# Reshaping an antibody against a metal-sensitive transcriptional regulator

The starting design is an antibody Fv resting against the helices of a metal-sensitive transcriptional regulator from Actinomycetota. All structures and outcomes here are computed, and none has been tested in the laboratory.

Target: MNFPESSSKDAIKRLSRAEGQVRAVQRMLEDGCDCRDIITQLTASIKALEQAGVRLVSSGLAECISKESSVDEDLVAEMEKLFLRIR

Starting design: VH: EVQLVQSGAEVKKPGASVKVSCEASGYTFIDYNINWVRQATGQGPEWMGWMDPEIDVAGYAQKFQGRVTLTGDTSISTAYMELSSLRSEDTAVYYCARIPEGESDEDYFGLDLWGRGTLVTVSS VL: DIVMTQSPSILSASVGDRVTITCRASQTIYEALAWYQQKPAEAPKLLIYKASTLQSGVPSRFSGSGSGTEFTLTISSLQPDDFGIYYCQQNLYFRINFGQGTKVEIK

Predicted structure:
Amino acid sequence: MNFPESSSKDAIKRLSRAEGQVRAVQRMLEDGCDCRDIITQLTASIKALEQAGVRLVSSGLAECISKESSVDEDLVAEMEKLFLRIR
Amino acid sequence: EVQLVQSGAEVKKPGASVKVSCEASGYTFIDYNINWVRQATGQGPEWMGWMDPEIDVAGYAQKFQGRVTLTGDTSISTAYMELSSLRSEDTAVYYCARIPEGESDEDYFGLDLWGRGTLVTVSS
Amino acid sequence: DIVMTQSPSILSASVGDRVTITCRASQTIYEALAWYQQKPAEAPKLLIYKASTLQSGVPSRFSGSGSGTEFTLTISSLQPDDFGIYYCQQNLYFRINFGQGTKVEIK
Repeated sequence: MNFPESSSKDAIKRLSRAEGQVRAVQRMLEDGCDCRDIITQLTASIKALEQAGVRLVSSGLAECISKESSVDEDLVAEMEKLFLRIR
Repeated sequence: EVQLVQSGAEVKKPGASVKVSCEASGYTFIDYNINWVRQATGQGPEWMGWMDPEIDVAGYAQKFQGRVTLTGDTSISTAYMELSSLRSEDTAVYYCARIPEGESDEDYFGLDLWGRGTLVTVSS
Repeated sequence: DIVMTQSPSILSASVGDRVTITCRASQTIYEALAWYQQKPAEAPKLLIYKASTLQSGVPSRFSGSGSGTEFTLTISSLQPDDFGIYYCQQNLYFRINFGQGTKVEIK
């Protein structure tokens, strides 16, 4: 089961944003930044990853299902439920 | 037309709160962070905080921590700034401005679109 | 907070002059620096970001340089429309601090 190219490109872009935020947290720790700012940035990183996962599952799996006539709908639904629970 | 449209001027008494709105149009609201900057007459800009409307996370300047709340409503592409316990020194023009969300920790962008500003006057 | 200090505070120059404004950060901000122009009764307008990248629509007579703690804005040939107040601004780690401003007056 492959995600469509458009869904994959969007997910990669959003994962890249989340990765950049995590790297910023690492540099903030090394630079001795204020702990409130570090925690806020870490929270943003966690939420960005959650959003990337939700968008990937909800839009990408929907497209994947519509293109695959033999896709196991029970498996897809269970994967979507798993990612929605990350929220 | 790409713009940020702010709510109108406000006159408040000391101790009150003010909530300024900033409606985005002509661009994808959740692809940009919204920053709030105020400027008193004859002074330079003073940053108040940022808000990421996609994930509903905000960060605040230490000076305003506890008095300012930054929020957004993605269904109407609108950001809000609420400042409580107003004092006369809070009299200023309040701007909203957007900055792109980067894809790398080295993506340093600038505030490329500003609202026209909202004058908030705090007087007895 | 990162303190951004601009010099000079006021700069008087003639049309056609080369103008240089300096901005110093109290600690390294790498290349996380932007320059703005503000005219009376208007919002600031972005000129340069990432120390040296010219914003779309900004005349090429504006240029920026620097990294770390020292940065410059240069106007190669001052035009009548360039008077106003110029601000530097750091945005390392999503936090923003502005310099105190440099007023450019046309003689």

Numbering runs sequentially along each chain, not by an antibody scheme. Heavy-chain Asp31, Glu54, Glu101 and Asp105 form salt bridges among target Arg14, Arg17 and Arg27, while heavy-chain Trp50, Ile55 and Val57 cover a stretch from target Thr40 to Gln51. The light-chain CDR-L3 loop meets target Arg27, Met28, Asp37 and Gln41. Each step is compared with the reference, the best design so far.

## 1. What happens when CDR-H2 acids become amides?

With heavy-chain E54Q+D56Q, computed binding goes down. Gln54 keeps only a hydrogen bond where glutamate had a salt bridge to target Arg14, and Gln56 loses a faint contact with target Lys47. Shedding negative charge beside basic residues probably costs attraction.

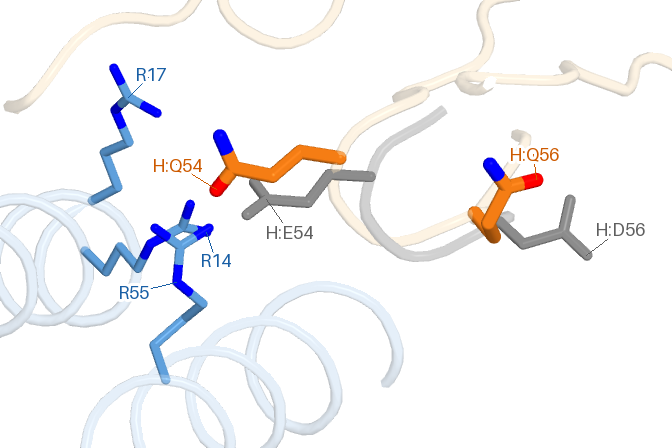
Heavy-chain E54Q+D56Q near target Arg14, Arg17 and Arg55, with old side chains gray, new ones orange and target residues blue. Only one of the repeated predictions is pictured each time, with dashes for its possible hydrogen bonds; only those that persist from model to model count as bonds in the text.

## 2. Can an acid shift along CDR-H3?

Heavy-chain G102D+E103H is predicted to impair binding. Both positions only graze the target around Ser16 and Arg17, before and after. Target Arg17 changes partners, however, losing salt bridges to heavy-chain Asp31 and Glu101 and gaining one to heavy-chain Asp52, apparently a poor exchange.

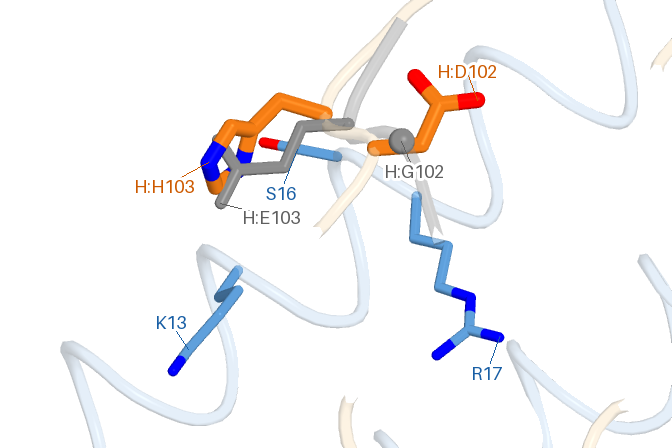
Heavy-chain G102D+E103H near target Lys13, Ser16 and Arg17.

## 3. What about a ring in CDR-H2 and an acid in CDR-H3?

Predicted affinity is far lower with heavy-chain I55F+G102E. Ile55 lay against target Ala44, Lys47 and Gln51, and Gly102 brushed target Arg17. The variant cannot be placed reliably, so crowding by the ring is only a guess.

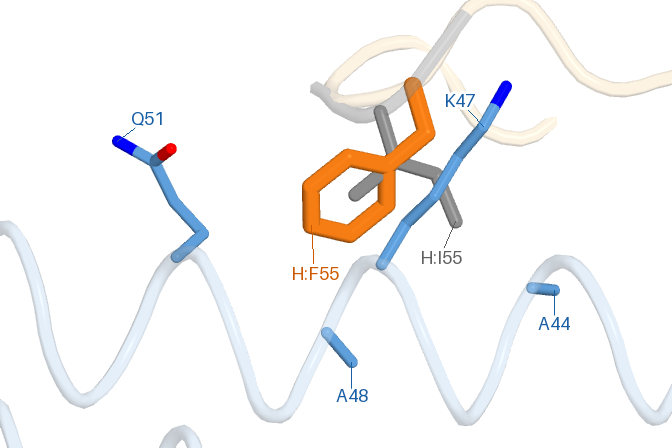
Heavy-chain I55F near target Ala44, Lys47, Ala48 and Gln51.

## 4. What if an isoleucine shrinks and a glutamate turns nonpolar?

Heavy-chain I55V+E101M is predicted to improve binding, and becomes the reference. Val55 retains target Lys47 but lets go of Ala44 and Gln51. Met101 gives up the salt bridge to target Arg17 while still lying against it. Methionine can cover arginine's hydrocarbon stem without the cost of stripping water from an acid, which may help, but neither swap is tested alone.

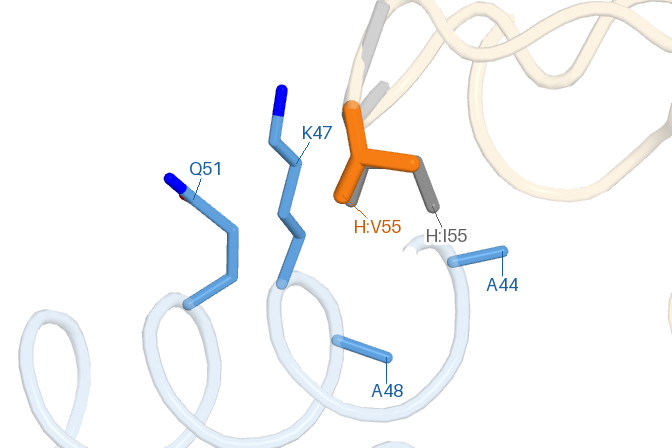
Heavy-chain I55V near target Ala44, Lys47, Ala48 and Gln51.

## 5. How does CDR-H3 take a glycine and a tyrosine?

The heavy-chain pair E103G+F109Y is computed to be unfavorable. Gly103 trades glutamate's packing against target Ser16 for a backbone hydrogen bond with target Gly20, and position 109 has no lasting contact either way. Heavy-chain Asp31 also loses its salt bridge to target Arg17, which may contribute.

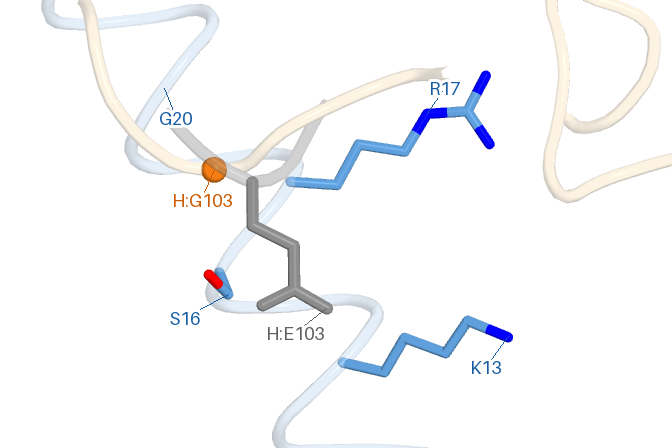
Heavy-chain E103G near target Lys13, Ser16, Arg17 and Gly20.

## 6. What do hydroxyl-bearing side chains do in CDR-H2?

Computed binding goes down sharply with heavy-chain V55Y+A58S. Tyr55 extends valine's contact with target Lys47 to Ala48 and Gln51 and adds a backbone hydrogen bond to Lys47. Position 58 still just skims target Thr40. These richer contacts do not explain the loss.

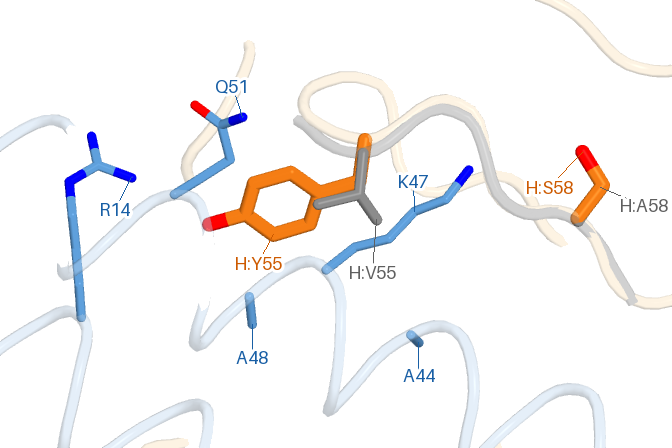
Heavy-chain V55Y+A58S near target Arg14, Ala44, Lys47, Ala48 and Gln51.

## 7. How do longer charged side chains fare?

Heavy-chain V57K+D105E is predicted to impair binding severely. Lys57 keeps valine's contacts with target Ala44 and Lys47 and adds Thr43, but brings positive charge to a basic surface. In CDR-H3, Glu105 still rests on target Arg23 and Ala24 yet lacks aspartate's salt bridge to target Arg27. Either change could be responsible.

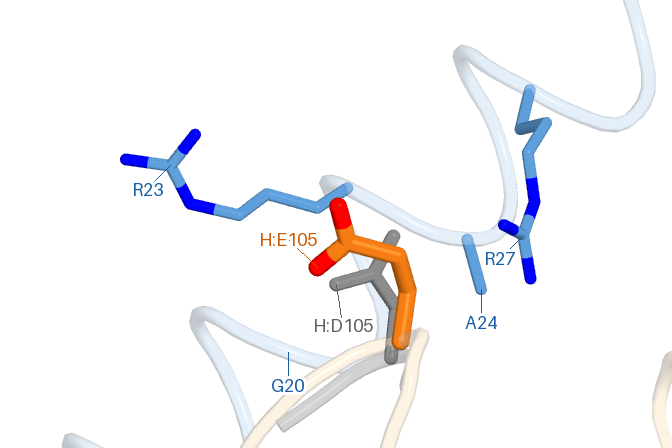
Heavy-chain D105E near target Gly20, Arg23, Ala24 and Arg27.

## 8. What follows from adding glycine and proline?

With heavy-chain D31G+V55P, predicted affinity is much lower, and no trustworthy pose emerges. Glycine removes the CDR-H1 acid that bridged target Lys13, Arg14 and Arg17, a plausible cost. Proline replaces the valine against target Lys47 and might distort CDR-H2.

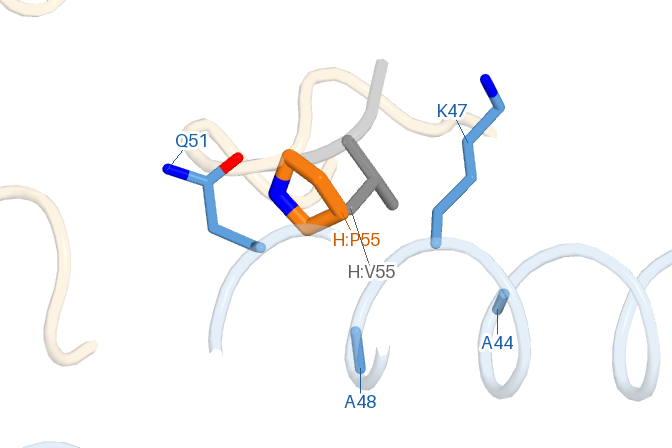
Heavy-chain V55P near target Ala44, Lys47, Ala48 and Gln51.

## 9. What if Tyr55 has a different partner?

Heavy-chain V55Y+light-chain L92Q is computed to be strongly unfavorable. Val55 touched target Lys47 and Leu92 grazed target Arg27, but the new arrangement is too uncertain to read. Together, steps 3, 6 and 9 suggest that position 55 dislikes rings, though each included another swap.

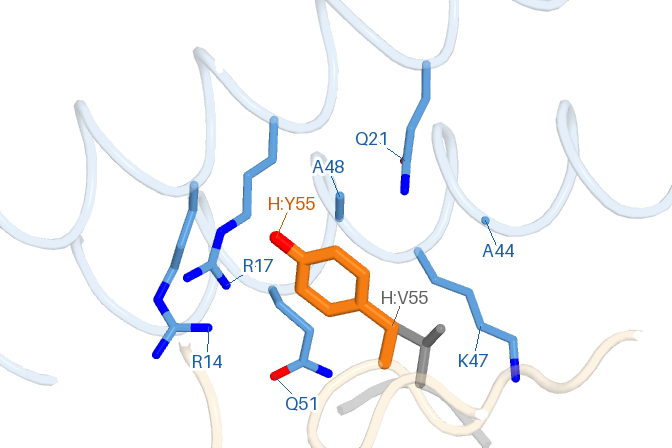
Heavy-chain V55Y near target Arg14, Lys47 and Gln51.

## 10. Can an acid move from one chain to the other?

Computed binding goes down for heavy-chain D105S+light-chain L92D. Ser105 preserves the packing and backbone hydrogen bond but loses the salt bridge to target Arg27. Asp92 forms one instead, where leucine hardly reached. The direction from which the charge arrives seems to matter.

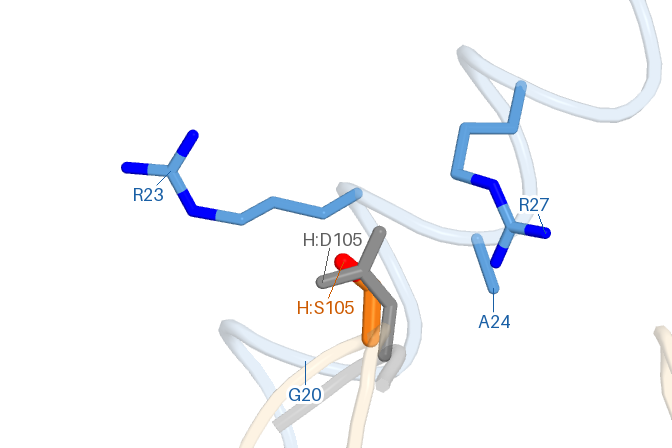
Heavy-chain D105S near target Gly20, Arg23, Ala24 and Arg27.

## 11. What do asparagine and leucine bring to CDR-H3?

Heavy-chain D105N+Y108L leaves predicted affinity lower. Asn105 settles against target Gly20 and Arg23, abandoning Ala24 and Arg27, while Leu108 cannot supply tyrosine's hydrogen bond to target Arg27. Every replacement tried for Asp105 loses its salt bridge, a likely shared weakness.

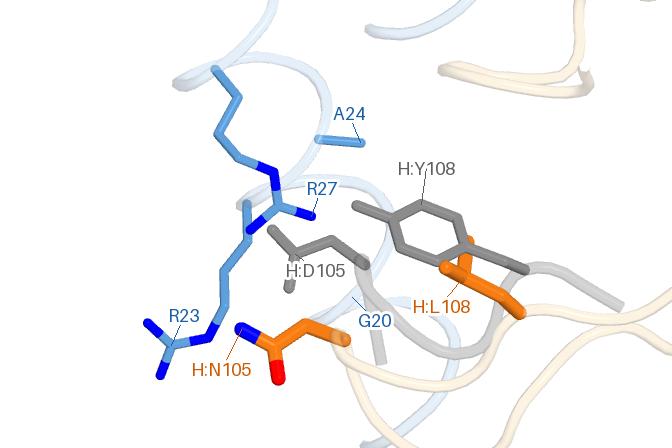
Heavy-chain D105N+Y108L near target Gly20, Arg23, Ala24 and Arg27.

## 12. What comes of a new charge on each chain?

Heavy-chain G59D+light-chain Y30R is predicted to impair binding greatly. In CDR-H2, Asp59 presses on target Thr40, which glycine only brushed, but sits near target Asp37. In CDR-L1, Arg30 loses tyrosine's hydrogen bond to target Asp31 and approaches target Arg27. Repulsion between like charges is plausible at both sites.

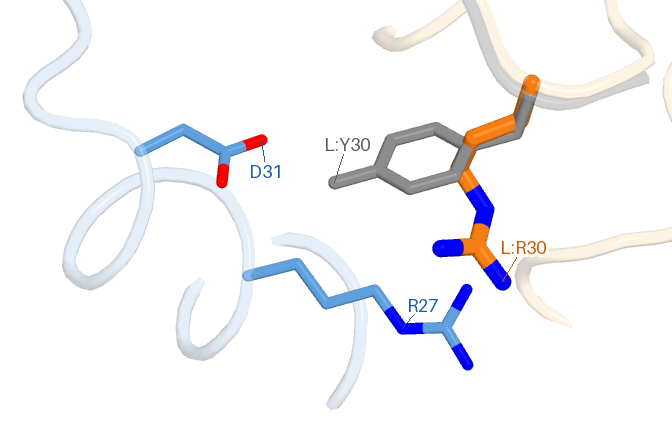
Light-chain Y30R near target Arg27 and Asp31.

## 13. What if one loop gains a ring and another loses one?

Computed binding goes up with heavy-chain E54Y+light-chain F94G, the new reference. Tyr54 exchanges salt bridges to target Arg14 and Arg55 for packing against target Arg14, Ala48 and Gln51. Heavy-chain Ile30 now engages target Arg14 too, and heavy-chain Val55 reaches target Ala44. Gly94 gives up phenylalanine's contact with target Gln41. A flat ring suits an arginine neighbor and may repay the lost charge, although the swaps' effects cannot be separated.

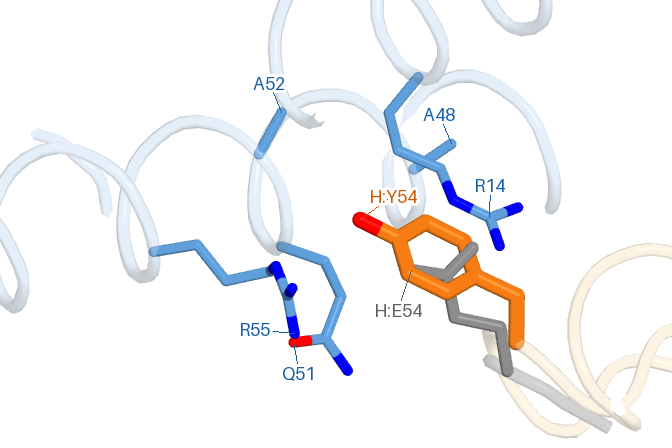
Heavy-chain E54Y near target Arg14, Ala48, Gln51, Ala52 and Arg55.

## 14. Can other hydrophobic residues stand in for tyrosines?

Heavy-chain Y54L+light-chain Y93W is computed to be unfavorable. Leu54 scarcely reaches target Arg14, which also loses heavy-chain Ile30 and Asp31. Trp93 stays against target Ala24, Arg27 and Met28, but drops tyrosine's contact with target Cys33 and its hydrogen bonds to target Asp31 and Gln41. Hydrophobicity alone appears insufficient.

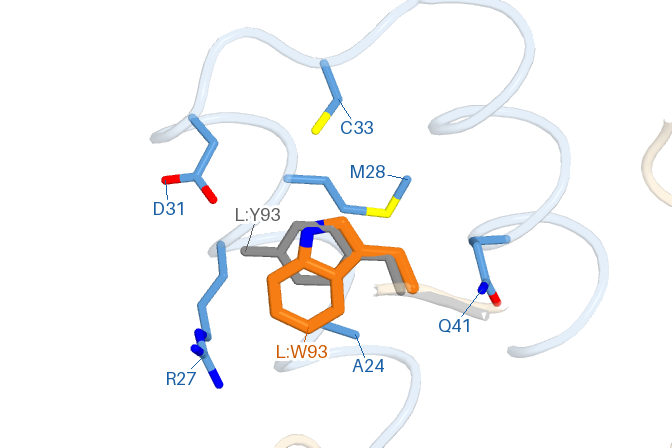
Light-chain Y93W near target Ala24, Arg27, Met28, Asp31, Cys33 and Gln41.

## 15. What do an acid in CDR-H1 and a methyl group in CDR-H3 change?

Predicted affinity is essentially unchanged by heavy-chain I30E+S104T, so the reference stands. Glu30 keeps the backbone hydrogen bond to target Arg14 and trades isoleucine's packing there for a salt bridge to target Arg55. Thr104, like serine, merely skims target Gly20. Gains and losses may cancel.

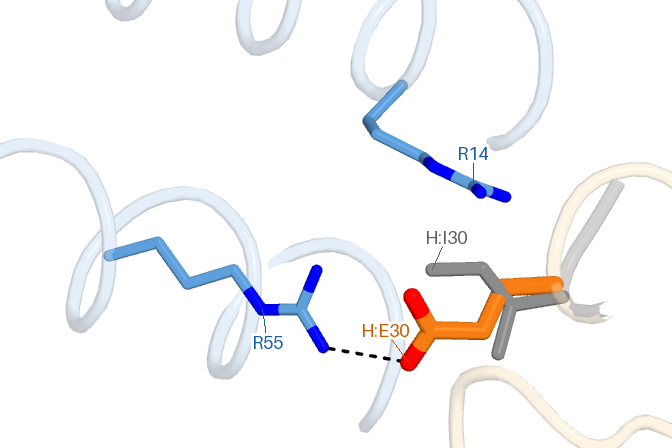
Heavy-chain I30E near target Arg14 and Arg55.

## 16. How does Leu54 behave alongside a CDR-H3 acid?

With heavy-chain Y54L+G102E, computed binding goes down. Leu54 leaves tyrosine's site for target Arg17, and target Arg14 again loses heavy-chain Ile30 and Asp31. Glu102 hardly touches target Arg17, just like glycine. The repeated pattern suggests that Tyr54 helps organize the contacts around that first arginine, Arg14.

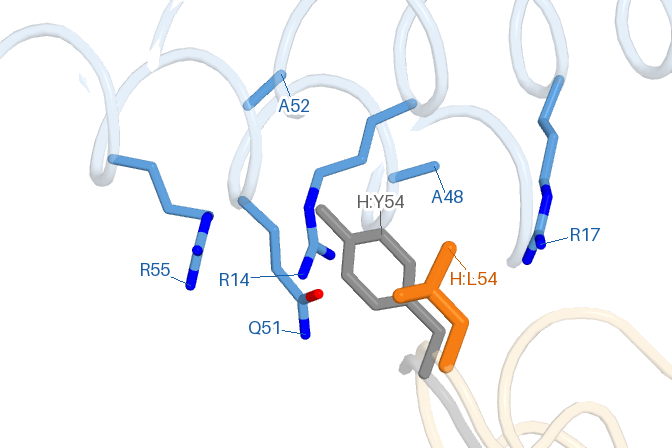
Heavy-chain Y54L near target Arg14, Arg17, Ala48, Gln51 and Arg55.

## 17. What about larger side chains around target Arg14?

Heavy-chain D31Y+Y54W is predicted to impair binding. Tyr31 hydrogen-bonds to target Asp10 and leans on Lys13, forfeiting aspartate's salt bridges. Trp54 keeps target Arg14 but turns from Ala48 and Gln51 toward Asp10 and Arg55, while heavy-chain Ile30 disengages. The new contacts apparently fall short of the old.

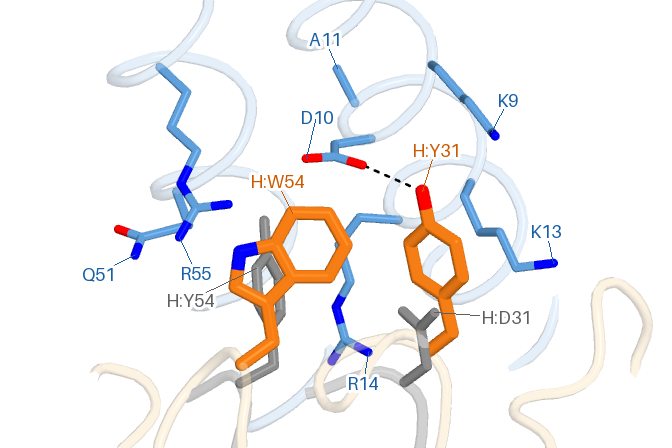
Heavy-chain D31Y+Y54W near target Asp10, Lys13, Arg14, Gln51 and Arg55.

## What does this target want from a binder?

The best design is the reference from step 13, carrying heavy-chain E54Y+I55V+E101M and light-chain F94G. Its predicted affinity is far higher than the starting design's, with moderate confidence in the modelled interface.

Final design: VH: EVQLVQSGAEVKKPGASVKVSCEASGYTFIDYNINWVRQATGQGPEWMGWMDPYVDVAGYAQKFQGRVTLTGDTSISTAYMELSSLRSEDTAVYYCARIPMGESDEDYFGLDLWGRGTLVTVSS VL: DIVMTQSPSILSASVGDRVTITCRASQTIYEALAWYQQKPAEAPKLLIYKASTLQSGVPSRFSGSGSGTEFTLTISSLQPDDFGIYYCQQNLYGRINFGQGTKVEIK

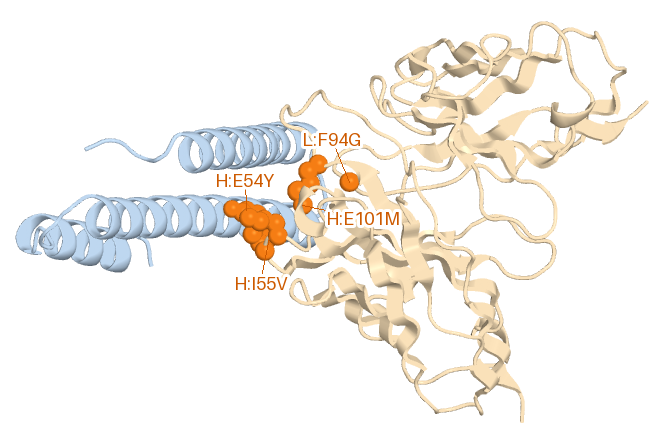
The final complex, with the target pale blue, the binder pale orange and side chains that differ from the start as orange spheres.

Since swaps always came in pairs, single-position preferences are inferences. The predictions favor short, well-placed acids: heavy-chain Asp31 for target Lys13, Arg14 and Arg17, and heavy-chain Asp105 for target Arg27. Elsewhere they favor packing, with heavy-chain Tyr54 against target Arg14, Ala48 and Gln51, heavy-chain Met101 along target Arg17, and compact heavy-chain valines at 55 and 57 over target Ala44 and Lys47.

They also favor keeping hydrogen-bonding tyrosines, at heavy-chain 108 for target Arg27 and at light-chain 30 and 93 for target Asp31. Heavy-chain Trp50 and Gln65 and light-chain Arg95 contact target Thr40, Arg36 and Asp37 respectively, but were never varied.

The predictions argue against aromatics or proline at heavy-chain 55, leucine or tryptophan at heavy-chain 54, replacing the key aspartates, and placing like charges beside target Arg27, Asp37 or Lys47.